# Side-chain edits in a nanobody modelled against N-(5'-phosphoribosyl)anthranilate isomerase

The target is N-(5'-phosphoribosyl)anthranilate isomerase from Rhodobacterales.

Target sequence: MLVKSPNHAREWIDQVFAAKSVARGGIVRRSVAWVEHEIGRGRFIQEVEARGFHLLECGGQFIVICNRRPIRNLV

Starting nanobody, numbered sequentially along the chain: QVQLQESGGGLVQAGGSLRVSCAASGRTSRIYIVAWFRQAPGKEREFLAAMTRRDFTEYGDSVRGRFTISRDYAKNSVDLQLDGLRPEDTAVYYCAATSGPVELDDPENYDYWGQGTQVTVSS

Modelled complex:
Amino acid sequence: MLVKSPNHAREWIDQVFAAKSVARGGIVRRSVAWVEHEIGRGRFIQEVEARGFHLLECGGQFIVICNRRPIRNLV
Amino acid sequence: QVQLQESGGGLVQAGGSLRVSCAASGRTSRIYIVAWFRQAPGKEREFLAAMTRRDFTEYGDSVRGRFTISRDYAKNSVDLQLDGLRPEDTAVYYCAATSGPVELDDPENYDYWGQGTQVTVSS
């Protein structure tokens, strides 16, 4: 039986952002349903915001742009 | 150091069903995600389904509602039930595994792969 530990959300999110693409300011994509299952929507938003990254939701996917450069929406 | 072996492929008529199984051996405590992909001749590998150690499941759009991923505790395997099979489902079916959160549908994120099992659906 899986039991949610007090540090589960921290551990899960740290693994998400450990990817090399994050260090290079790239893009990470995660299923909204999976995020909600593991840590909840609110916590994920907070973690992205705390890093100064950008977050989009499209087609059941969270899309994280892992840098702090300004976004210009062209459409 | 993880070895994956698929089984359960074969020949079936359109509309039929098959169950494919993925057994893991070696350092299986490092497996967090098991996924199924398939590859038809001349095509790229296609994501079918994934299951995490924490019981989250996700499906590719083309198979959602027809295929079901599950654990078989008696066989200690991760299985994919293939229902409503069509000739276009003909492919080699692969299981794959990795140790942490990734984009589930990207075959480049998976570290371990089985040899594949052939599924052939006749019209």

All structures here are predictions, and every verdict on binding is computed from them, not measured.

## CDR1, CDR2 and the target's helices

The first mutant carries R54Y in CDR2 and ranks lower than the starting design, which remains the incumbent. The binder's Arg54 forms a salt bridge with target Glu38 and a hydrogen bond with target His8, resting against both side chains. The mutant cannot be placed on the target with confidence, so its contacts are unknown. A rigid, uncharged ring may be poorly suited to this polar site.

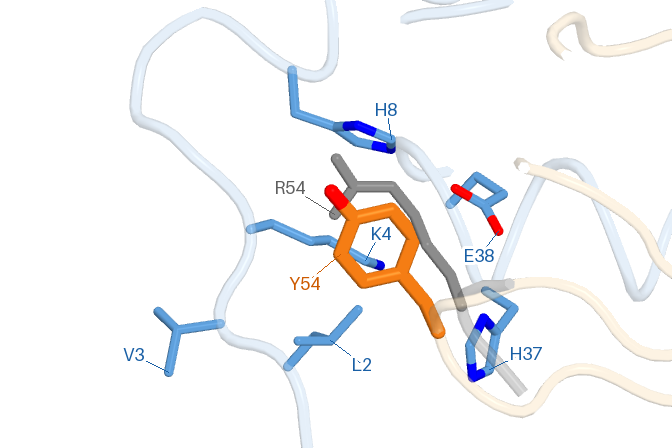
R54Y is shown near target Lys4, His8, His37 and Glu38, with the old side chain in gray, the new one in orange and target residues in blue. These views use one predicted model apiece and draw its polar contacts as dashes; the discussion ignores those that don't recur across predictions.

With I33Y in CDR1 and R54K in CDR2, computed binding goes down sharply. In the incumbent, the binder's Ile33 lies against target Trp34, a nonpolar contact that a larger tyrosine might crowd. Lysine keeps the charge at position 54 but offers fewer hydrogen-bonding groups than arginine. No reliable binding mode emerges, and the loss cannot be assigned to either edit.

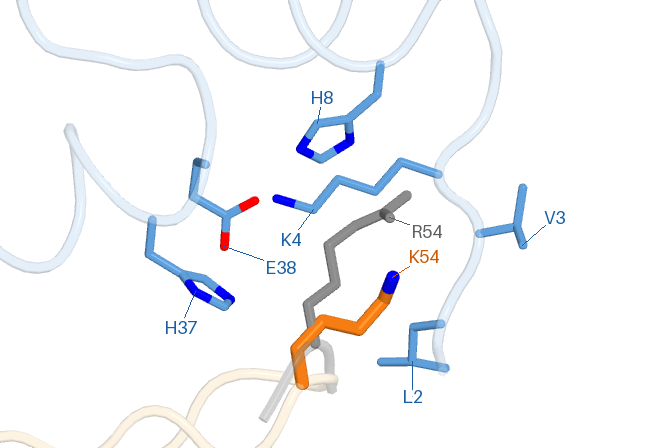
R54K is shown with target Lys4, His8, His37 and Glu38.

The mutant combining T52K and R53L, both in CDR2, is far inferior by the score. The binder's Thr52 also rests against target Trp34, whereas Arg53 has no lasting partner on the target. Replacing a compact threonine with a long, charged lysine beside the indole ring is a plausible cause, but the new arrangement is uncertain and the leucine may contribute.

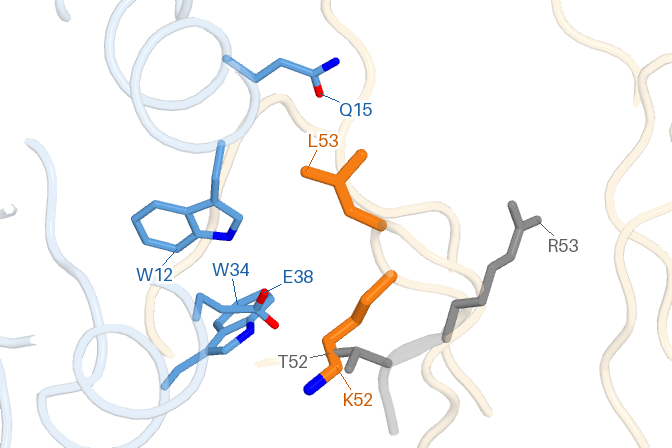
T52K and R53L are shown with target Trp12, Gln15, Trp34 and Glu38.

I33K alone is expected to be a much weaker binder. It exchanges the branched hydrocarbon that meets target Trp34 for a flexible, charged side chain, and the complex is no longer modelled with confidence. Taking the lysine out of water probably costs more than contact with the ring can repay.

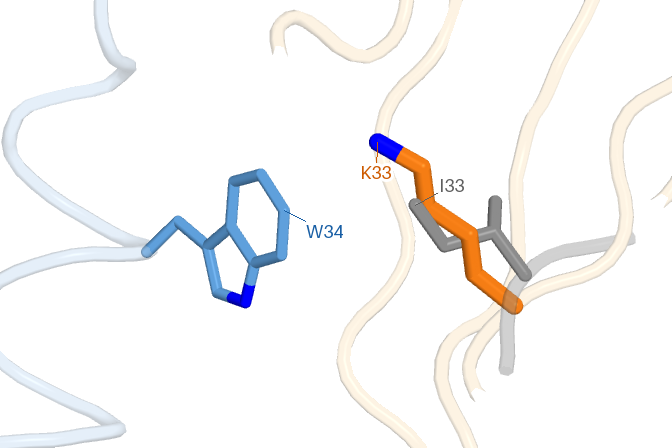
I33K is shown beside target Trp34.

The CDR2 edit D55T ranks lower than the incumbent. The binder's Asp55 only grazes target His37, and the mutant has no dependable placement, so the contacts do not explain the result. The aspartate may help shape its own loop.

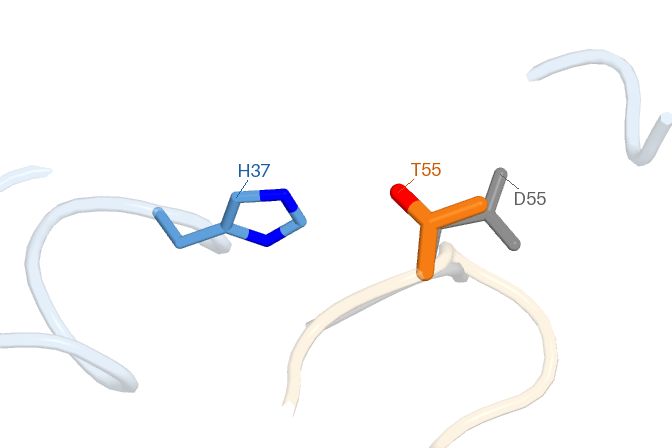
D55T is shown beside target His37.

## CDR3 and the strand around target Arg29

E103F, in CDR3, sends computed binding far down. The binder's Glu103 forms a salt bridge with target Arg30, lies along Arg29 and hydrogen-bonds to the Arg29 backbone. Phenylalanine can supply neither the charge nor the side-chain hydrogen bond, which probably explains why the model finds no convincing complex.

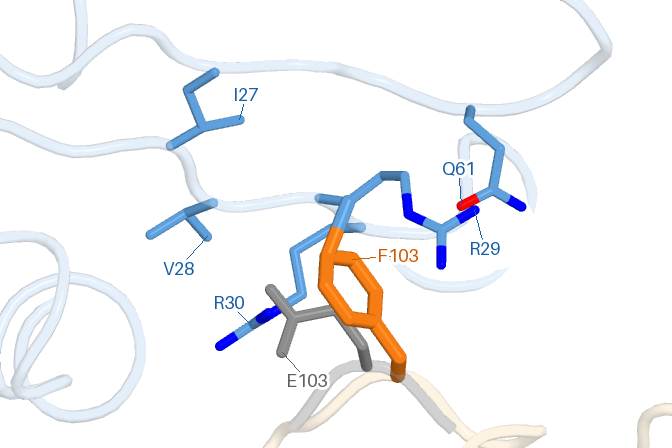
E103F is shown with target Ile27, Val28, Arg29, Arg30 and Gln61.

The neighbouring edit V102E is inferior by the score. The binder's Val102 makes only marginal contact with target Arg30 and Trp34. Although a glutamate might seem a good partner for that arginine, the mutant's placement is too uncertain to show any pairing. A nearby opposite charge does not guarantee a useful salt bridge.

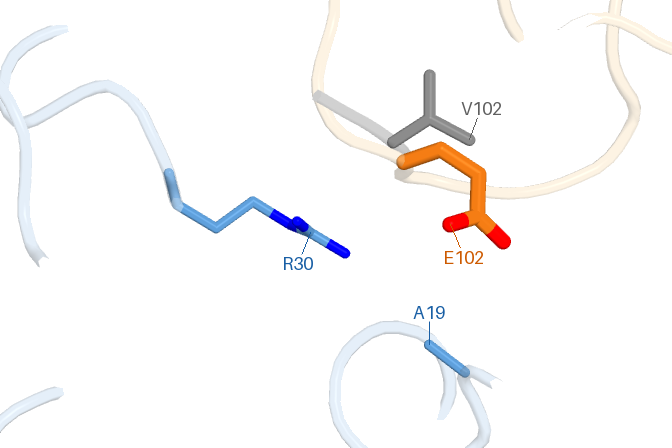
V102E is shown with target Ala19 and Arg30.

The E103Y mutant is expected to bind much more weakly than the incumbent. Tyrosine has a hydroxyl that could hydrogen-bond, but it cannot reproduce the glutamate's charge pairing with target Arg30. As with phenylalanine, no trustworthy complex results, suggesting that a polar tip on a ring is no substitute for the carboxylate.

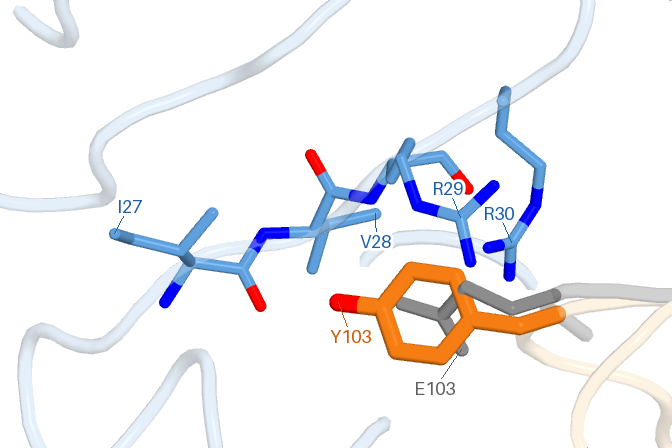
E103Y, laid onto the earlier design's pose, is shown with target Ile27, Val28, Arg29 and Arg30.

## CDR2 around target His37 and Glu38

Computed binding goes up with R53N and F56Y, and this double mutant becomes the incumbent. The binder's Phe56 lies against target Ala33, Trp34 and His37. Tyr56 preserves that fit and adds hydrogen bonds to target Ser31 and the Trp34 backbone. Asn53, like the arginine before it, has no steady contact. The new hydroxyl is the more visible explanation, although neither edit is tested alone.

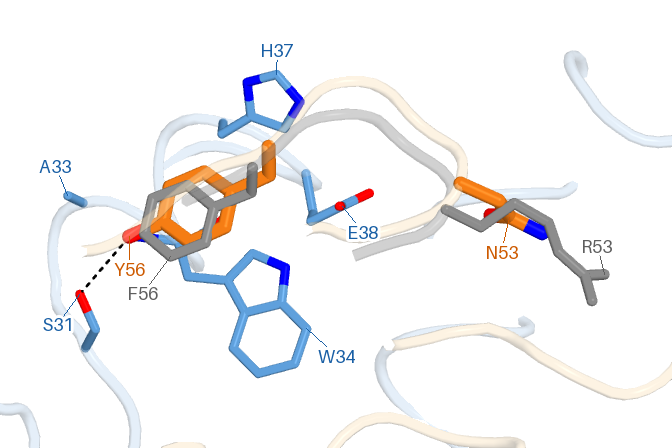
F56Y and R53N are shown with target Ser31, Ala33, Trp34, His37 and Glu38.

On this background, R54N leaves computed binding essentially unchanged and is not kept. The binder's Arg54 has a salt bridge to target Glu38, close contact and a hydrogen bond with His8, and a main-chain hydrogen bond to His37. Asn54 makes only a hydrogen bond to Glu38. A small polar residue apparently serves as well here, so the positive charge seems dispensable.

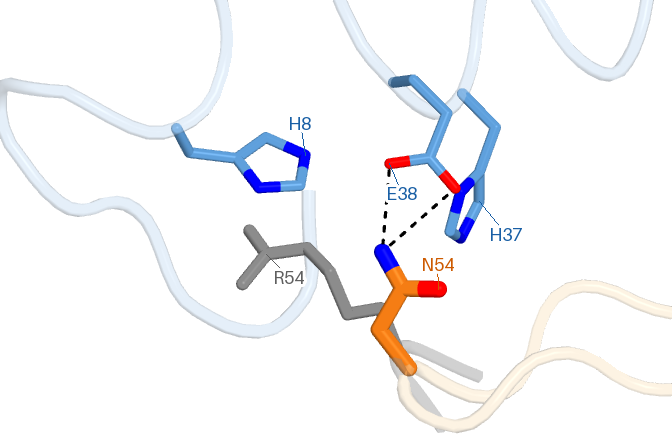
R54N is shown with target His8, His37 and Glu38.

The M51Y mutant ranks higher and takes over as the incumbent, carrying Tyr51 forward with Asn53 and Tyr56. Neither methionine nor tyrosine at this CDR2 position touches the target consistently. The binder shifts on the target, however, and its Tyr32 loses contact with target Trp34. Direct contacts do not account for the gain, which may come from a change in how the loops are supported.

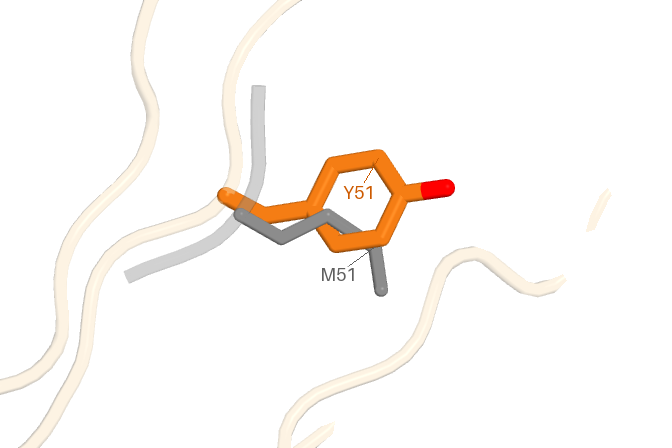
M51Y is shown with no target residue close enough to be drawn.

## The flanks of the interface

D105Y, in CDR3, is expected to be a weaker binder. The binder's Asp105 forms a salt bridge with target Arg29, whereas Tyr105 finds no stable partner. Elsewhere, binder Tyr32 gains contact with target His8 and Trp12, including a hydrogen bond to the latter, while binder Arg54 loses its salt bridge to Glu38. The new contacts seem not to make up for the lost charge pairs.

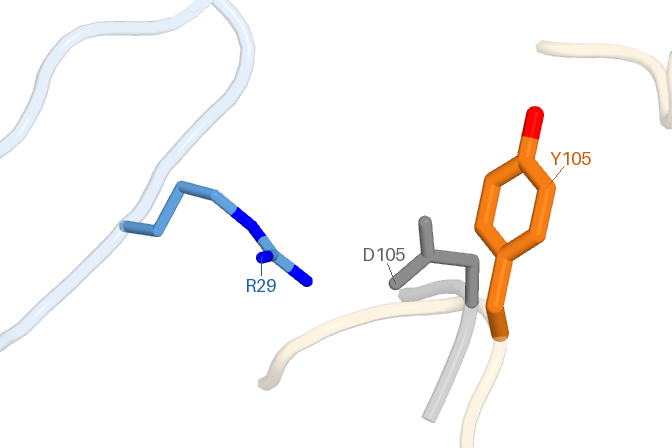
D105Y is shown beside target Arg29.

R54N, now made with Tyr51 present, is far superior by the score and joins the incumbent. In the shifted complex, the binder's Arg54 still engages target His8 and Glu38 but also sits near the like charge of target Lys4. Asn54 hydrogen-bonds to both Lys4 and Glu38, nestles against them and His8, and makes a main-chain hydrogen bond to His37.

The target's N-terminal loop also gains partners: binder Thr28 and Ile31 meet Met1, and Ile31 forms a backbone-to-backbone hydrogen bond with Leu2. A neutral amide can donate and accept hydrogen bonds, which suits a site between opposite charges, and relief of the repulsion probably lets the loop settle. An edit that was neutral earlier thus proves valuable once its surroundings change.

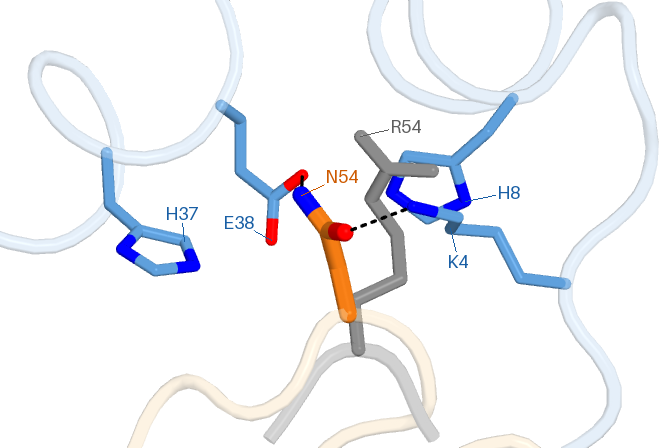
R54N is shown with target Lys4, His8, His37 and Glu38.

With N53H, computed binding goes down. In the incumbent, the binder's Asn53 now lies against target Leu2 and Val3 and hydrogen-bonds to the Val3 backbone. Histidine keeps the contacts but loses that bond. Target Lys4 also parts from binder Asn54 and forms a salt bridge with binder Asp55. The bulkier ring appears to disturb a polar network that the new charge pair does not replace.

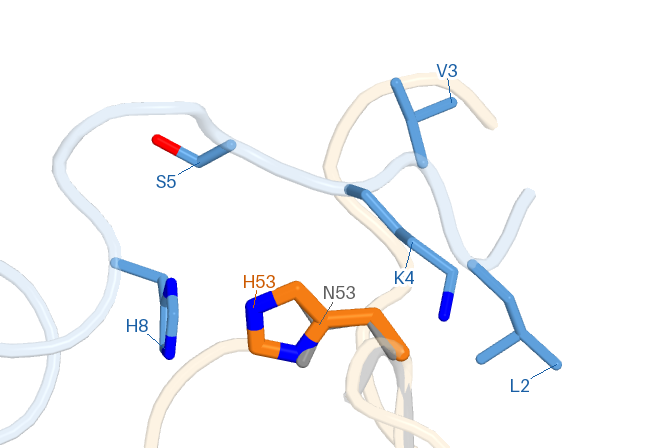
N53H is shown with target Leu2, Val3, Lys4, Ser5 and His8.

The CDR1 double mutant I31N and Y32F ranks far lower. The binder's Ile31 touches target Met1 and pairs with the Leu2 backbone, while Tyr32 only brushes Leu2 and Val3. Neither replacement holds a steady contact. The binder shifts, its Thr28 leaves Met1, and its Val34 and Tyr51 leave Leu2. Losing hold of the target's N-terminus is the likely cause, though the two edits cannot be separated.

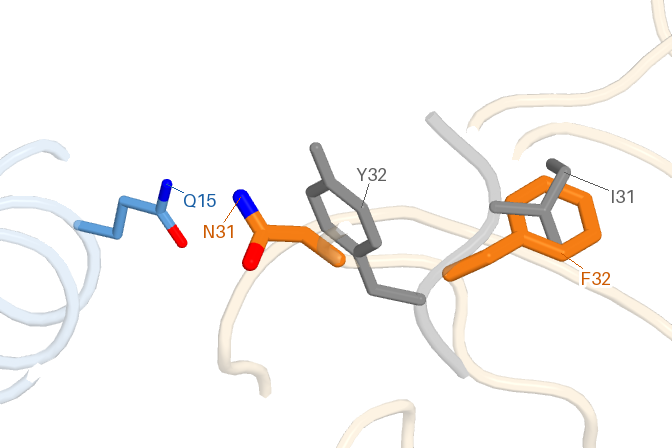
I31N and Y32F are shown near target Gln15, with the old binder laid onto the new pose.

## Around target Trp34 and Arg30

Y56R together with V102Y is expected to give a much weaker binder. Arginine removes the binder ring that covers target Ala33, Trp34 and His37, along with the hydroxyl that reaches Ser31. Tyrosine adds bulk where binder Val102 lightly touches Arg30 and Trp34. The resulting complex is unreliable, and either edit could be responsible.

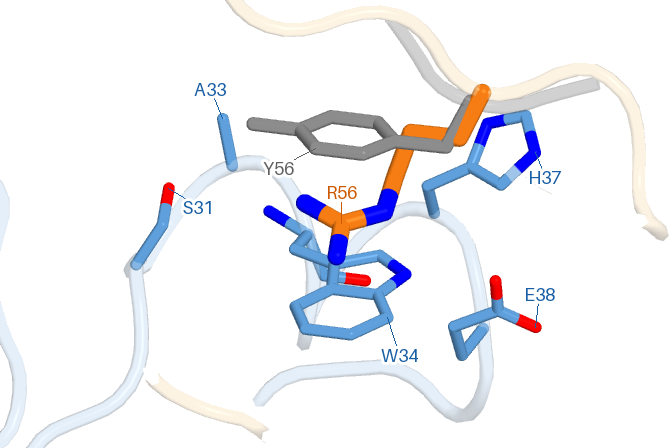
Y56R, laid onto the earlier design's pose, is shown with target Ser31, Ala33, Trp34, His37 and Glu38.

The V102N mutant is inferior by the score. Asparagine keeps the same faint contact with target Arg30 and Trp34, so the contacts leave the loss unexplained. Taken with the glutamate result, it suggests that the branched, nonpolar valine may help maintain the shape of CDR3.

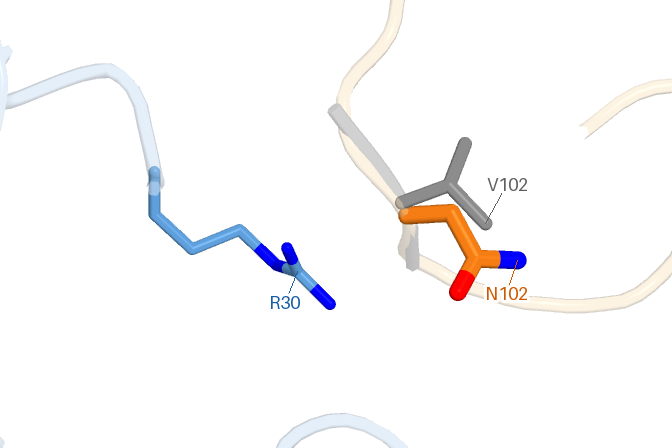
V102N is shown beside target Arg30.

E103W brings computed binding down steeply. The binder's Trp103 lies against target Val28 and Arg29, but the salt bridge to Arg30 and the hydrogen bond to the Arg29 backbone are gone. In agreement with phenylalanine and tyrosine, aromatic surface appears a poor exchange for the glutamate's polar interactions.

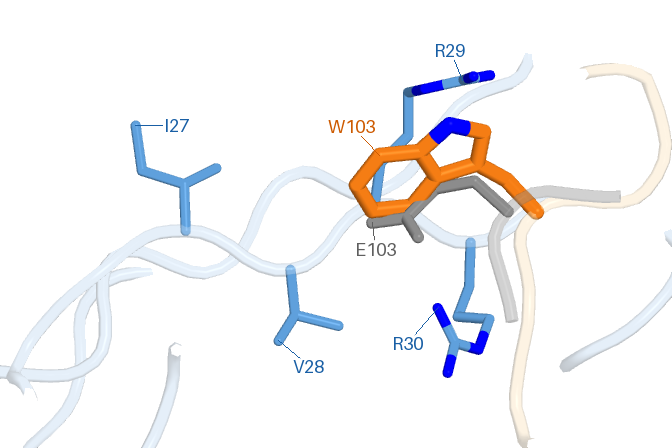
E103W is shown with target Ile27, Val28, Arg29 and Arg30.

## The whole interface

The best design carries M51Y, R53N, R54N and F56Y, all in CDR2. It ranks far higher than the starting nanobody, and its interface is predicted with confidence.

Final sequence: QVQLQESGGGLVQAGGSLRVSCAASGRTSRIYIVAWFRQAPGKEREFLAAYTNNDYTEYGDSVRGRFTISRDYAKNSVDLQLDGLRPEDTAVYYCAATSGPVELDDPENYDYWGQGTQVTVSS

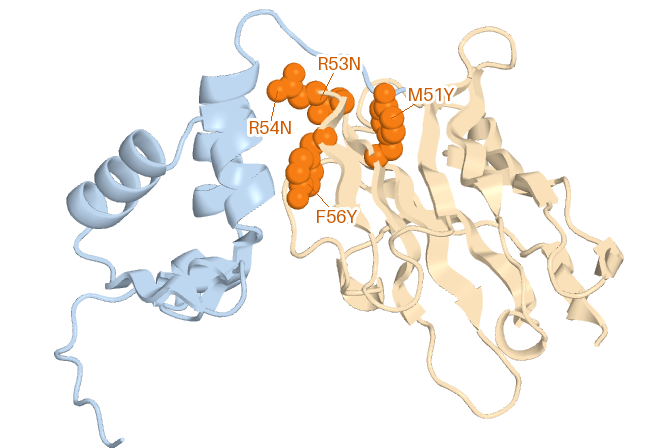
The final complex is shown with the target in pale blue, the binder in pale orange and the side chains that differ from the start as orange spheres.

The predictions favor a close, uncharged surround for target Trp34, provided by binder Ile33, Thr52, Tyr56, Pro101 and Leu104. Pro101 also reaches target Trp12, Gln15 and Val16, and Tyr56 joins binder Glu58 in hydrogen-bonding to Ser31. Along the target's basic strand, the models favor acids: Glu103 for Arg30 and Asp105 for Arg29.

At the target's N-terminus, they favor small neutral amides, with binder Asn53 at the Val3 backbone and Asn54 between Lys4 and Glu38. Target Met1 and Leu2 are held by binder Thr28, Ile31, Val34 and Tyr51, with framework Arg71 hydrogen-bonding to their backbone.

The predictions argue against lysine at binder position 33, aromatic rings in place of the acids at 103 and 105, histidine at 53, and tyrosine at 54 or a positive charge there once target Lys4 is near. They also favor retaining Asp55 and Val102, whose replacements rank lower even though both residues make little direct contact.